Mutations in a minibinder against a Bacillus RapH N-terminal domain-containing protein

The starting design is a 64-residue minibinder whose three helices and a connecting loop lie against a helical face of the target, a RapH N-terminal domain-containing protein from Bacillus. All structures and binding effects described here are inferred by computation, not observed.

Target sequence: MGTIAAPVVGQKINEWYRHIKRLNVTDAEILRNEVKNELDLMEEDEQVVLYFQLMEFRHEQMLEYVNPSKNTVNKADYLRAVEGEGKRLTGIMEYYFNFFRGMYEFSKGEYIKSYYILSLCRKKT

Starting design: SAEEQMERDFALLERIARGDEALGLSPGEKRRQGRRAWERLPVRLVSRPLLREYFTPADEAEIQ

Backbone model:
Amino acid sequence: MGTIAAPVVGQKINEWYRHIKRLNVTDAEILRNEVKNELDLMEEDEQVVLYFQLMEFRHEQMLEYVNPSKNTVNKADYLRAVEGEGKRLTGIMEYYFNFFRGMYEFSKGEYIKSYYILSLCRKKT
Amino acid sequence: SAEEQMERDFALLERIARGDEALGLSPGEKRRQGRRAWERLPVRLVSRPLLREYFTPADEAEIQ
Repeated sequence: MGTIAAPVVGQKINEWYRHIKRLNVTDAEILRNEVKNELDLMEEDEQVVLYFQLMEFRHEQMLEYVNPSKNTVNKADYLRAVEGEGKRLTGIMEYYFNFFRGMYEFSKGEYIKSYYILSLCRKKT
Repeated sequence: SAEEQMERDFALLERIARGDEALGLSPGEKRRQGRRAWERLPVRLVSRPLLREYFTPADEAEIQ
């Protein structure tokens, strides 16, 4: 069994997200690595693992925003992995998945699709 | 206010999706301003007992 409680890791993912939103790339990368290491030591928790996967995607969106010339394909891979588990997403994780997917579609120029996805997020709330 | 900014960001994204010519934005401006709008929009947090353990009050304030 892991030696780290799942809520502790979830709270560190919250810290990671705060740095992402503030474009603190260095701190976000430090926290990303800390979370990855702590997941290996964490008690099993599917929700925190899903949250991590979504935040990996969000992190890559930040990197593309700050340096658009640097192309990375792994953000789509993270979304595709979560989409494969789509029937198991409920509640807040489903909300985050769709919100981040809307951001992704917007970045691809799919404006109608991205707004439709955003509308789903607003309707749920 | 944050609520007013959120409504402006939603409206911008809707107008971009509709192809609203009154915006007067070039394709590049649409991409840049729309990206900023998405980055400003709060991720709505639904308070649930389980999920509160993983999210902080600061994240909830950003949704407000």

On binder helix 1, E7 forms a salt bridge with target R122, while F10, L13, I16 and A17 cover target F106, Y111, Y115 and L118. Helix 2 sets W38 among target F99, G102, M103 and F106. The binder's loop residues Y54 and F55 lie near target N14, and E62 on helix 3 pairs with target K21. Each round is compared with the reference, the best design so far, and mutations always refer to the binder.

Round 1 tests E53I, replacing a helix 2 glutamate that rests against target P7. The mutation is predicted to be neutral and is not kept. I53 finds no lasting partner, which suggests that the original contact contributes little.

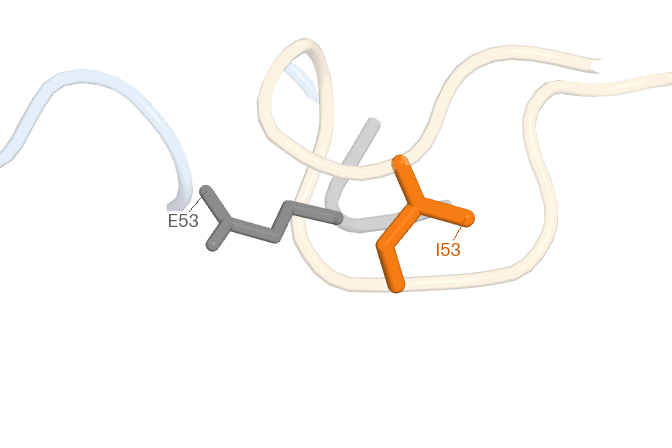
E53I, with the old side chain in gray and the new in orange; target residues, blue in these close-ups, are too distant to appear here. Throughout, dashed lines are the polar contacts of just the one model drawn; the text follows the consensus of the predictions, so the two can differ.

Round 2 combines E7W/L45I. Binder E7 pairs with target R122, and L45 on helix 2 touches target I92. The variant underperforms badly in silico and is dropped. It cannot be placed reliably on the target, so losing the salt bridge is only a possible cause.

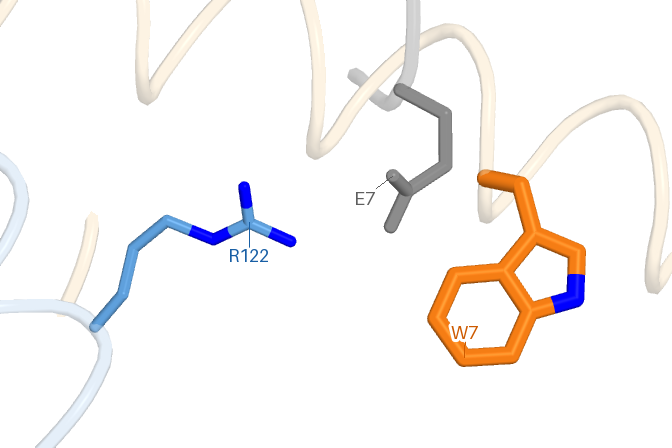
E7W beside target R122, overlaid on the reference pose.

Round 3 makes D59W on helix 3, where the aspartate grazes target N14 and R18. This is predicted to be strongly deleterious, and the reference stands. No dependable binding mode emerges; a bulky aromatic may be a poor substitute for a small acid beside these polar residues.

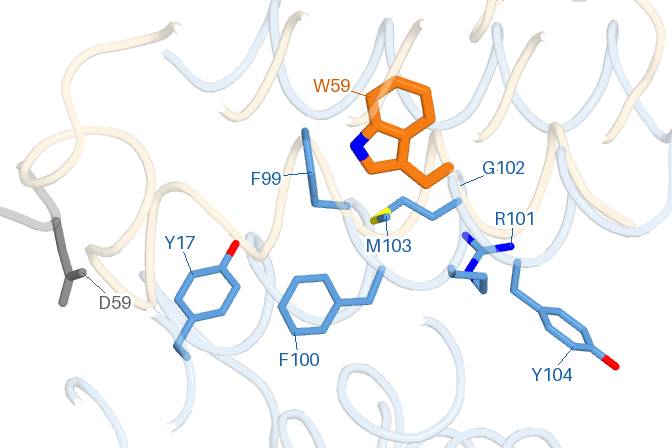
D59W overlaid on the reference pose, with target Y17 and F99 through Y104.

Round 4 tries P27F/Y54W. P27 on helix 2 brushes target Y111, while Y54 lies against target A6, P7, G10 and V48 and hydrogen-bonds to N14 and D45. The pair is predicted to destabilize the complex severely and is discarded. Its placement is uncertain, so the contacts cannot show which enlargement is responsible.

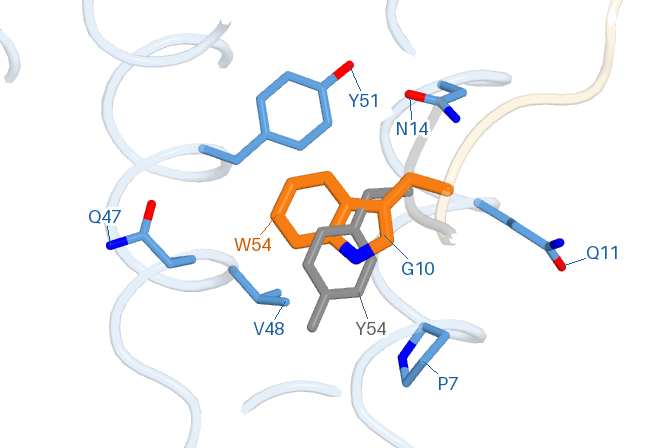
Y54W with target residues including P7, G10, N14 and V48.

Round 5 introduces L13N at a helix 1 leucine that leans on target F106. It underperforms in silico and is not retained. The binder adopts a different pose, with N13 against target I112 and Y115. A polar amide probably covers the F106 ring less well than leucine does.

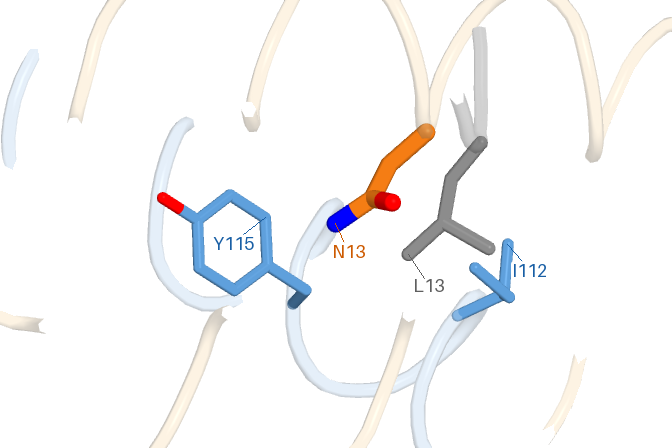
L13N with target I112 and Y115, the old binder overlaid on the new pose.

Round 6 pairs K30A/E53R on helix 2. K30 skims target F106 and Y111, and E53 touches target P7. The combination is predicted to be beneficial and becomes the reference. A30 just reaches target F106, and R53 has no consistent partner, so new contacts do not explain the gain. Removing a charge beside the aromatic patch may help, but neither mutation is tested alone.

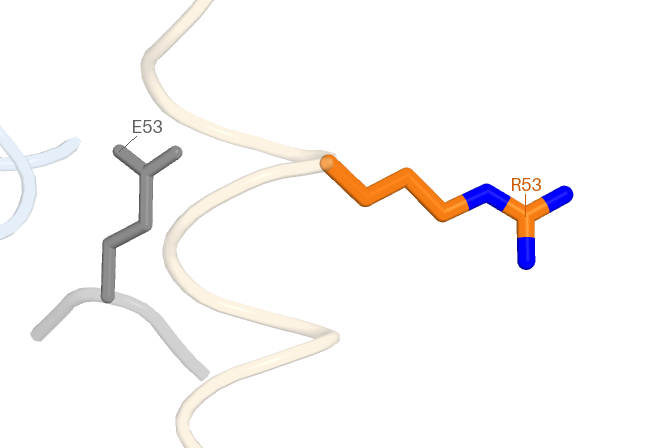
E53R, the old binder overlaid on the new pose, with no target residue near enough to draw.

Round 7 applies R35Q/E39N, also on helix 2. R35 touches target Y65 and hydrogen-bonds to the Q61 backbone, but sits near the like charge of target R58, which forms a salt bridge with binder E39. The variant outperforms the reference in silico, and both mutations carry forward. Q35 lies against target Y65 and F106, while N39 hydrogen-bonds to target R58 and the K21 backbone. In this pose, neutral amides may ease repulsion while preserving polar contacts.

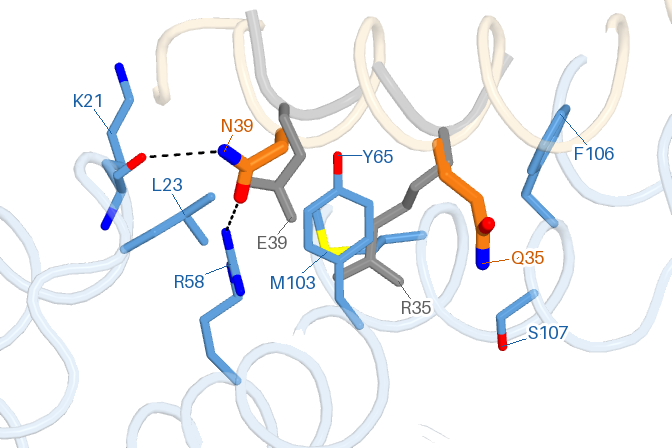
R35Q/E39N with target residues including K21, R58, Y65 and F106.

Round 8 makes P42E, at a helix 2 proline in only glancing contact with target K21, Y95 and F99. It is predicted to stabilize the complex and is adopted. E42 forms a salt bridge with target R58, hydrogen-bonds to Y17, and lies along K21, F99 and M103. The pose shifts, bringing binder L45 onto target F99, and binder N39 loses its bond to R58. Glutamate seems suited to a site with nonpolar walls and polar partners for its tip, and removing proline may also relax the helix.

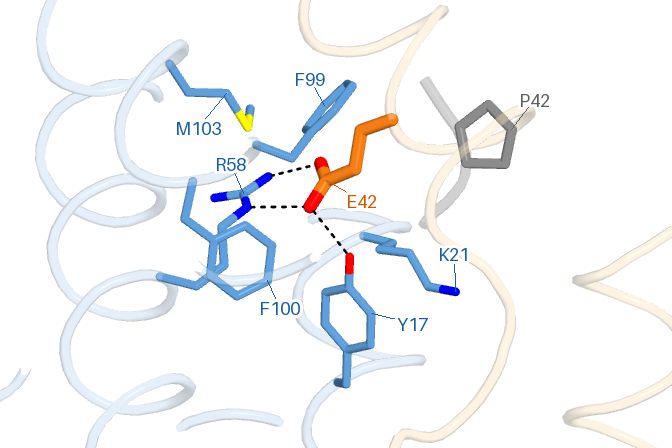
P42E with target Y17, K21, R58, F99, F100 and M103.

Round 9 tests R48M/L50Q, further along helix 2. R48 has a backbone hydrogen bond with target Y96, and L50 touches target Y51, I92, M93 and Y96. The predicted effect is neutral, leaving the reference unchanged. M48 meets target N14 and Q50 keeps only I92, while binder L51 picks up target Y17 and Y96, perhaps offsetting the losses.

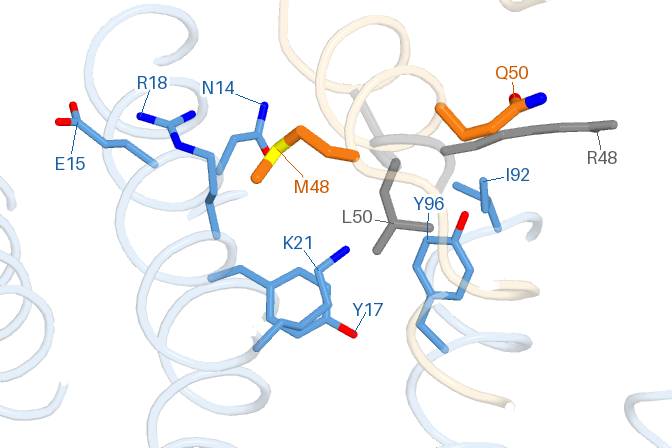
R48M/L50Q near target N14, Y17, I92 and Y96, the old binder overlaid on the new pose.

Round 10 tries Y54F/I63E. Y54 contacts target A6, P7, G10, Q11, N14 and V48, whereas I63 on helix 3 has no regular partner. The variant performs about the same in silico and is set aside. F54 moves to target Q47 and M93, and E63 stays unengaged. The tyrosine hydroxyl appears dispensable, possibly because the ring can settle elsewhere.

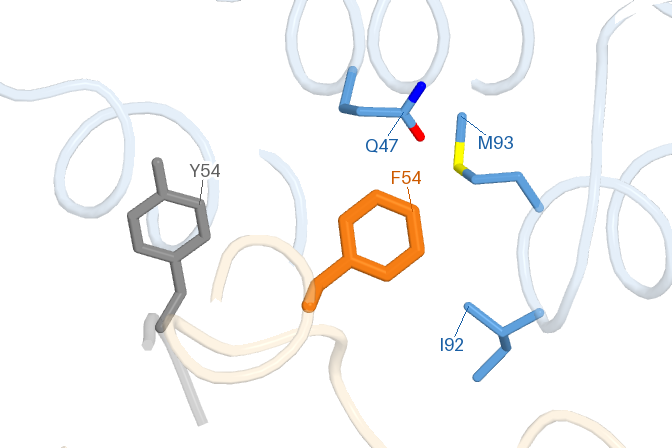
Y54F with target Q47, I92 and M93, the old binder overlaid on the new pose.

Round 11 introduces L13W/S47L. L13 sits against target F106 and L118, and S47 on helix 2 lightly contacts target K21 and Y96. Together they are predicted to be strongly deleterious, and neither is kept. W13 adds target Y115 and L47 reaches Y17, but binder W38 loses target S114, and backbone hydrogen bonds with target Y95 and Y96 disappear. Extra bulk at either position may displace helix 2.

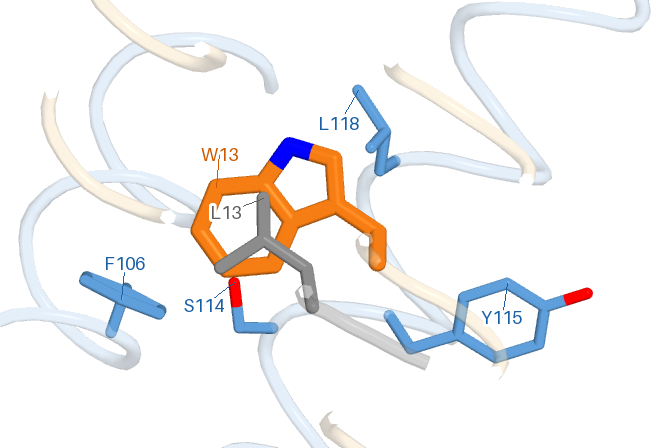
L13W with target F106, S114, Y115 and L118.

Round 12 makes L13Y/R53E, changing the same leucine and an arginine that just reaches target D45. It underperforms by a wide margin in silico and is dropped. Y13 keeps the leucine's partners, adds target Y115 and hydrogen-bonds to S114, while E53 holds no stable contact. Binder I16 comes off target F106 and Y111, and W38 off S114. The ring may crowd its neighbors, although the charge reversal could also contribute.

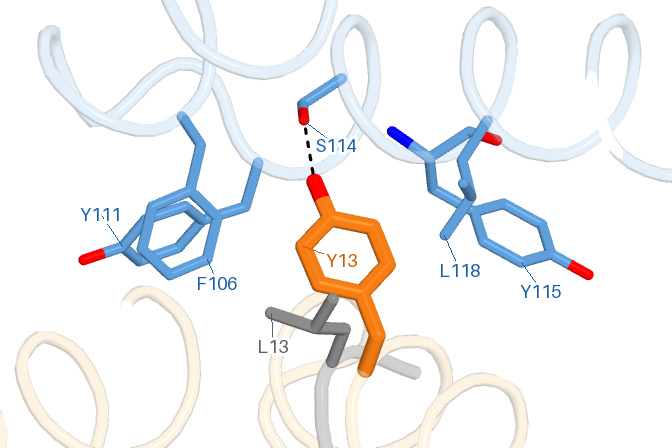
L13Y with target F106, Y111, S114, Y115 and L118.

Round 13 tests E42L/L45A. E42 bonds to target Y17 and R58, while L45 touches target F99 and has a backbone hydrogen bond with Y95. The pair is predicted to destabilize the complex greatly, so the reference stays. L42 rests against target R58, F99, F100 and M103, and A45 against Y95 and F99. Leucine cannot make the glutamate's polar bonds, a plausible cost that is not separated from that of shortening L45.

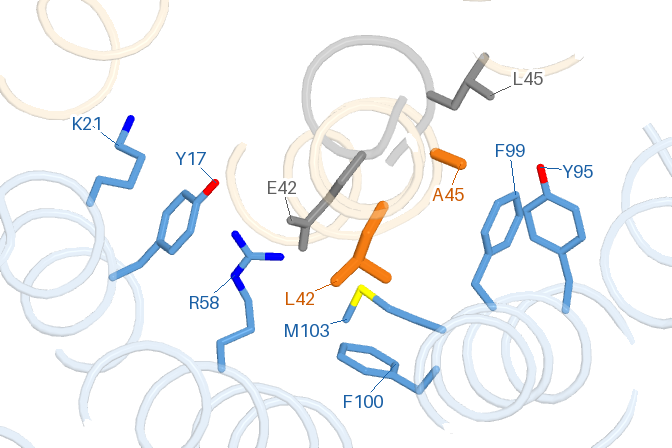
E42L/L45A with target residues including Y17, R58, Y95 and F99.

Round 14 combines N39E/F55Y, restoring the starting residue at 39. N39 lies at the fringe of target R58, Y65 and M103, and F55 grazes target N14. This variant is predicted to be beneficial and takes over as the reference. E39 has no persistent contact, and Y55 only brushes target Q11 and N14. The gain may be indirect: binder E42 and V46 now reach target F100, and S47 hydrogen-bonds to target Y17, though some other contacts lapse.

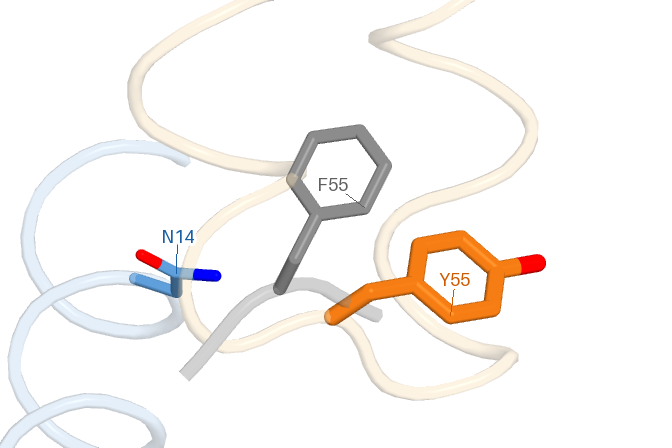
F55Y beside target N14.

Round 15 applies E7W/E42F to the glutamates that pair with target R122 and R58, respectively. It underperforms heavily in silico and is discarded. W7 still touches R122, and F42 lies against target Y17, F99, F100 and M103, but the salt bridges and the hydrogen bonds to Y17 are gone. Aromatic packing apparently cannot replace charge pairing at one or both sites.

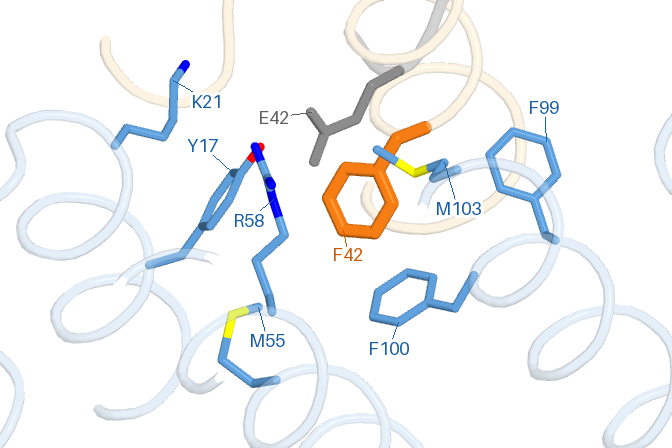
E42F with target residues including Y17, R58, F99 and F100.

Round 16 tries the reversion Q35R, where the glutamine now only skirts target F106. It is predicted to be neutral, and Q35 remains. R35 regains target Y65 with no evident close approach to R58, suggesting that any earlier advantage of glutamine depended on the pose or on its partner mutation.

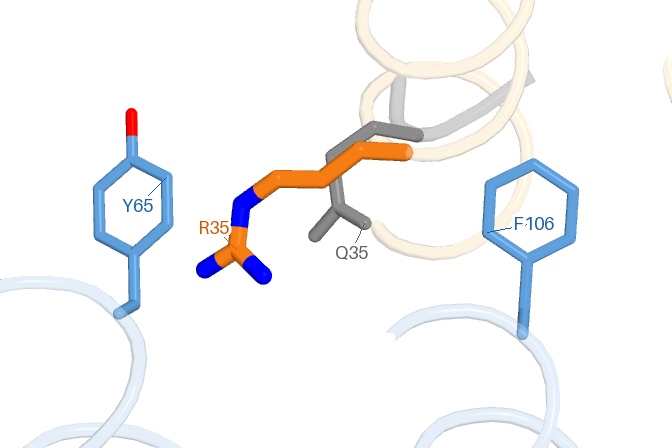
Q35R with target Y65 and F106.

Round 17 makes E14S at a helix 1 glutamate resting on target Y115. The variant roughly matches the reference in silico and is not adopted. S14 keeps that contact and binder L13 also reaches Y115, so neither length nor charge seems essential here.

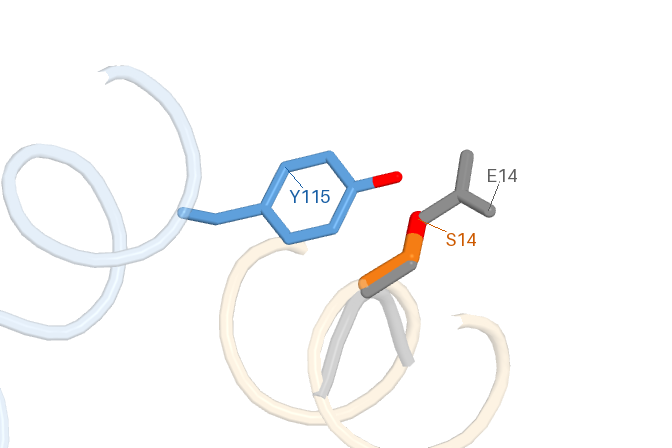
E14S beside target Y115.

The best design is the one from round 14, which carries K30A/R35Q/P42E/E53R/F55Y. It far outperforms the starting design in silico, and its interface is predicted with confidence.

Final design: SAEEQMERDFALLERIARGDEALGLSPGEARRQGQRAWERLEVRLVSRPLLRRYYTPADEAEIQ

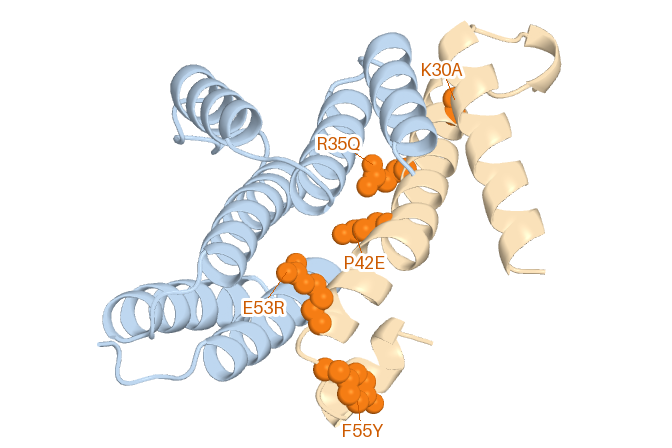
The final complex, with the target in pale blue, the binder in pale orange and side chains that differ from the start as orange spheres.

The predictions favor a binder that covers the target's nonpolar surface around F99, F106, Y111, Y115 and L118. Binder F10, L13, I16, A17, W38, L41, L45 and V46 provide that cover, although most were never mutated. Leucine is preferred at 13, and at 54 either tyrosine or phenylalanine is tolerated. The best-supported gain is glutamate at 42, reaching target Y17 and R58. Other binder acids meet basic target residues: E7 with R122, D59 with R18, and E62 with K21 and R22. Binder positions 14, 35, 48, 50 and 63 accept the alternatives tried.

The predictions disfavor asparagine at 13 and tryptophan at 59. On the evidence of paired mutations only, they also argue against large aromatics at 13, tryptophan at 7 or 54, and nonpolar replacements for E42, even where these add contacts.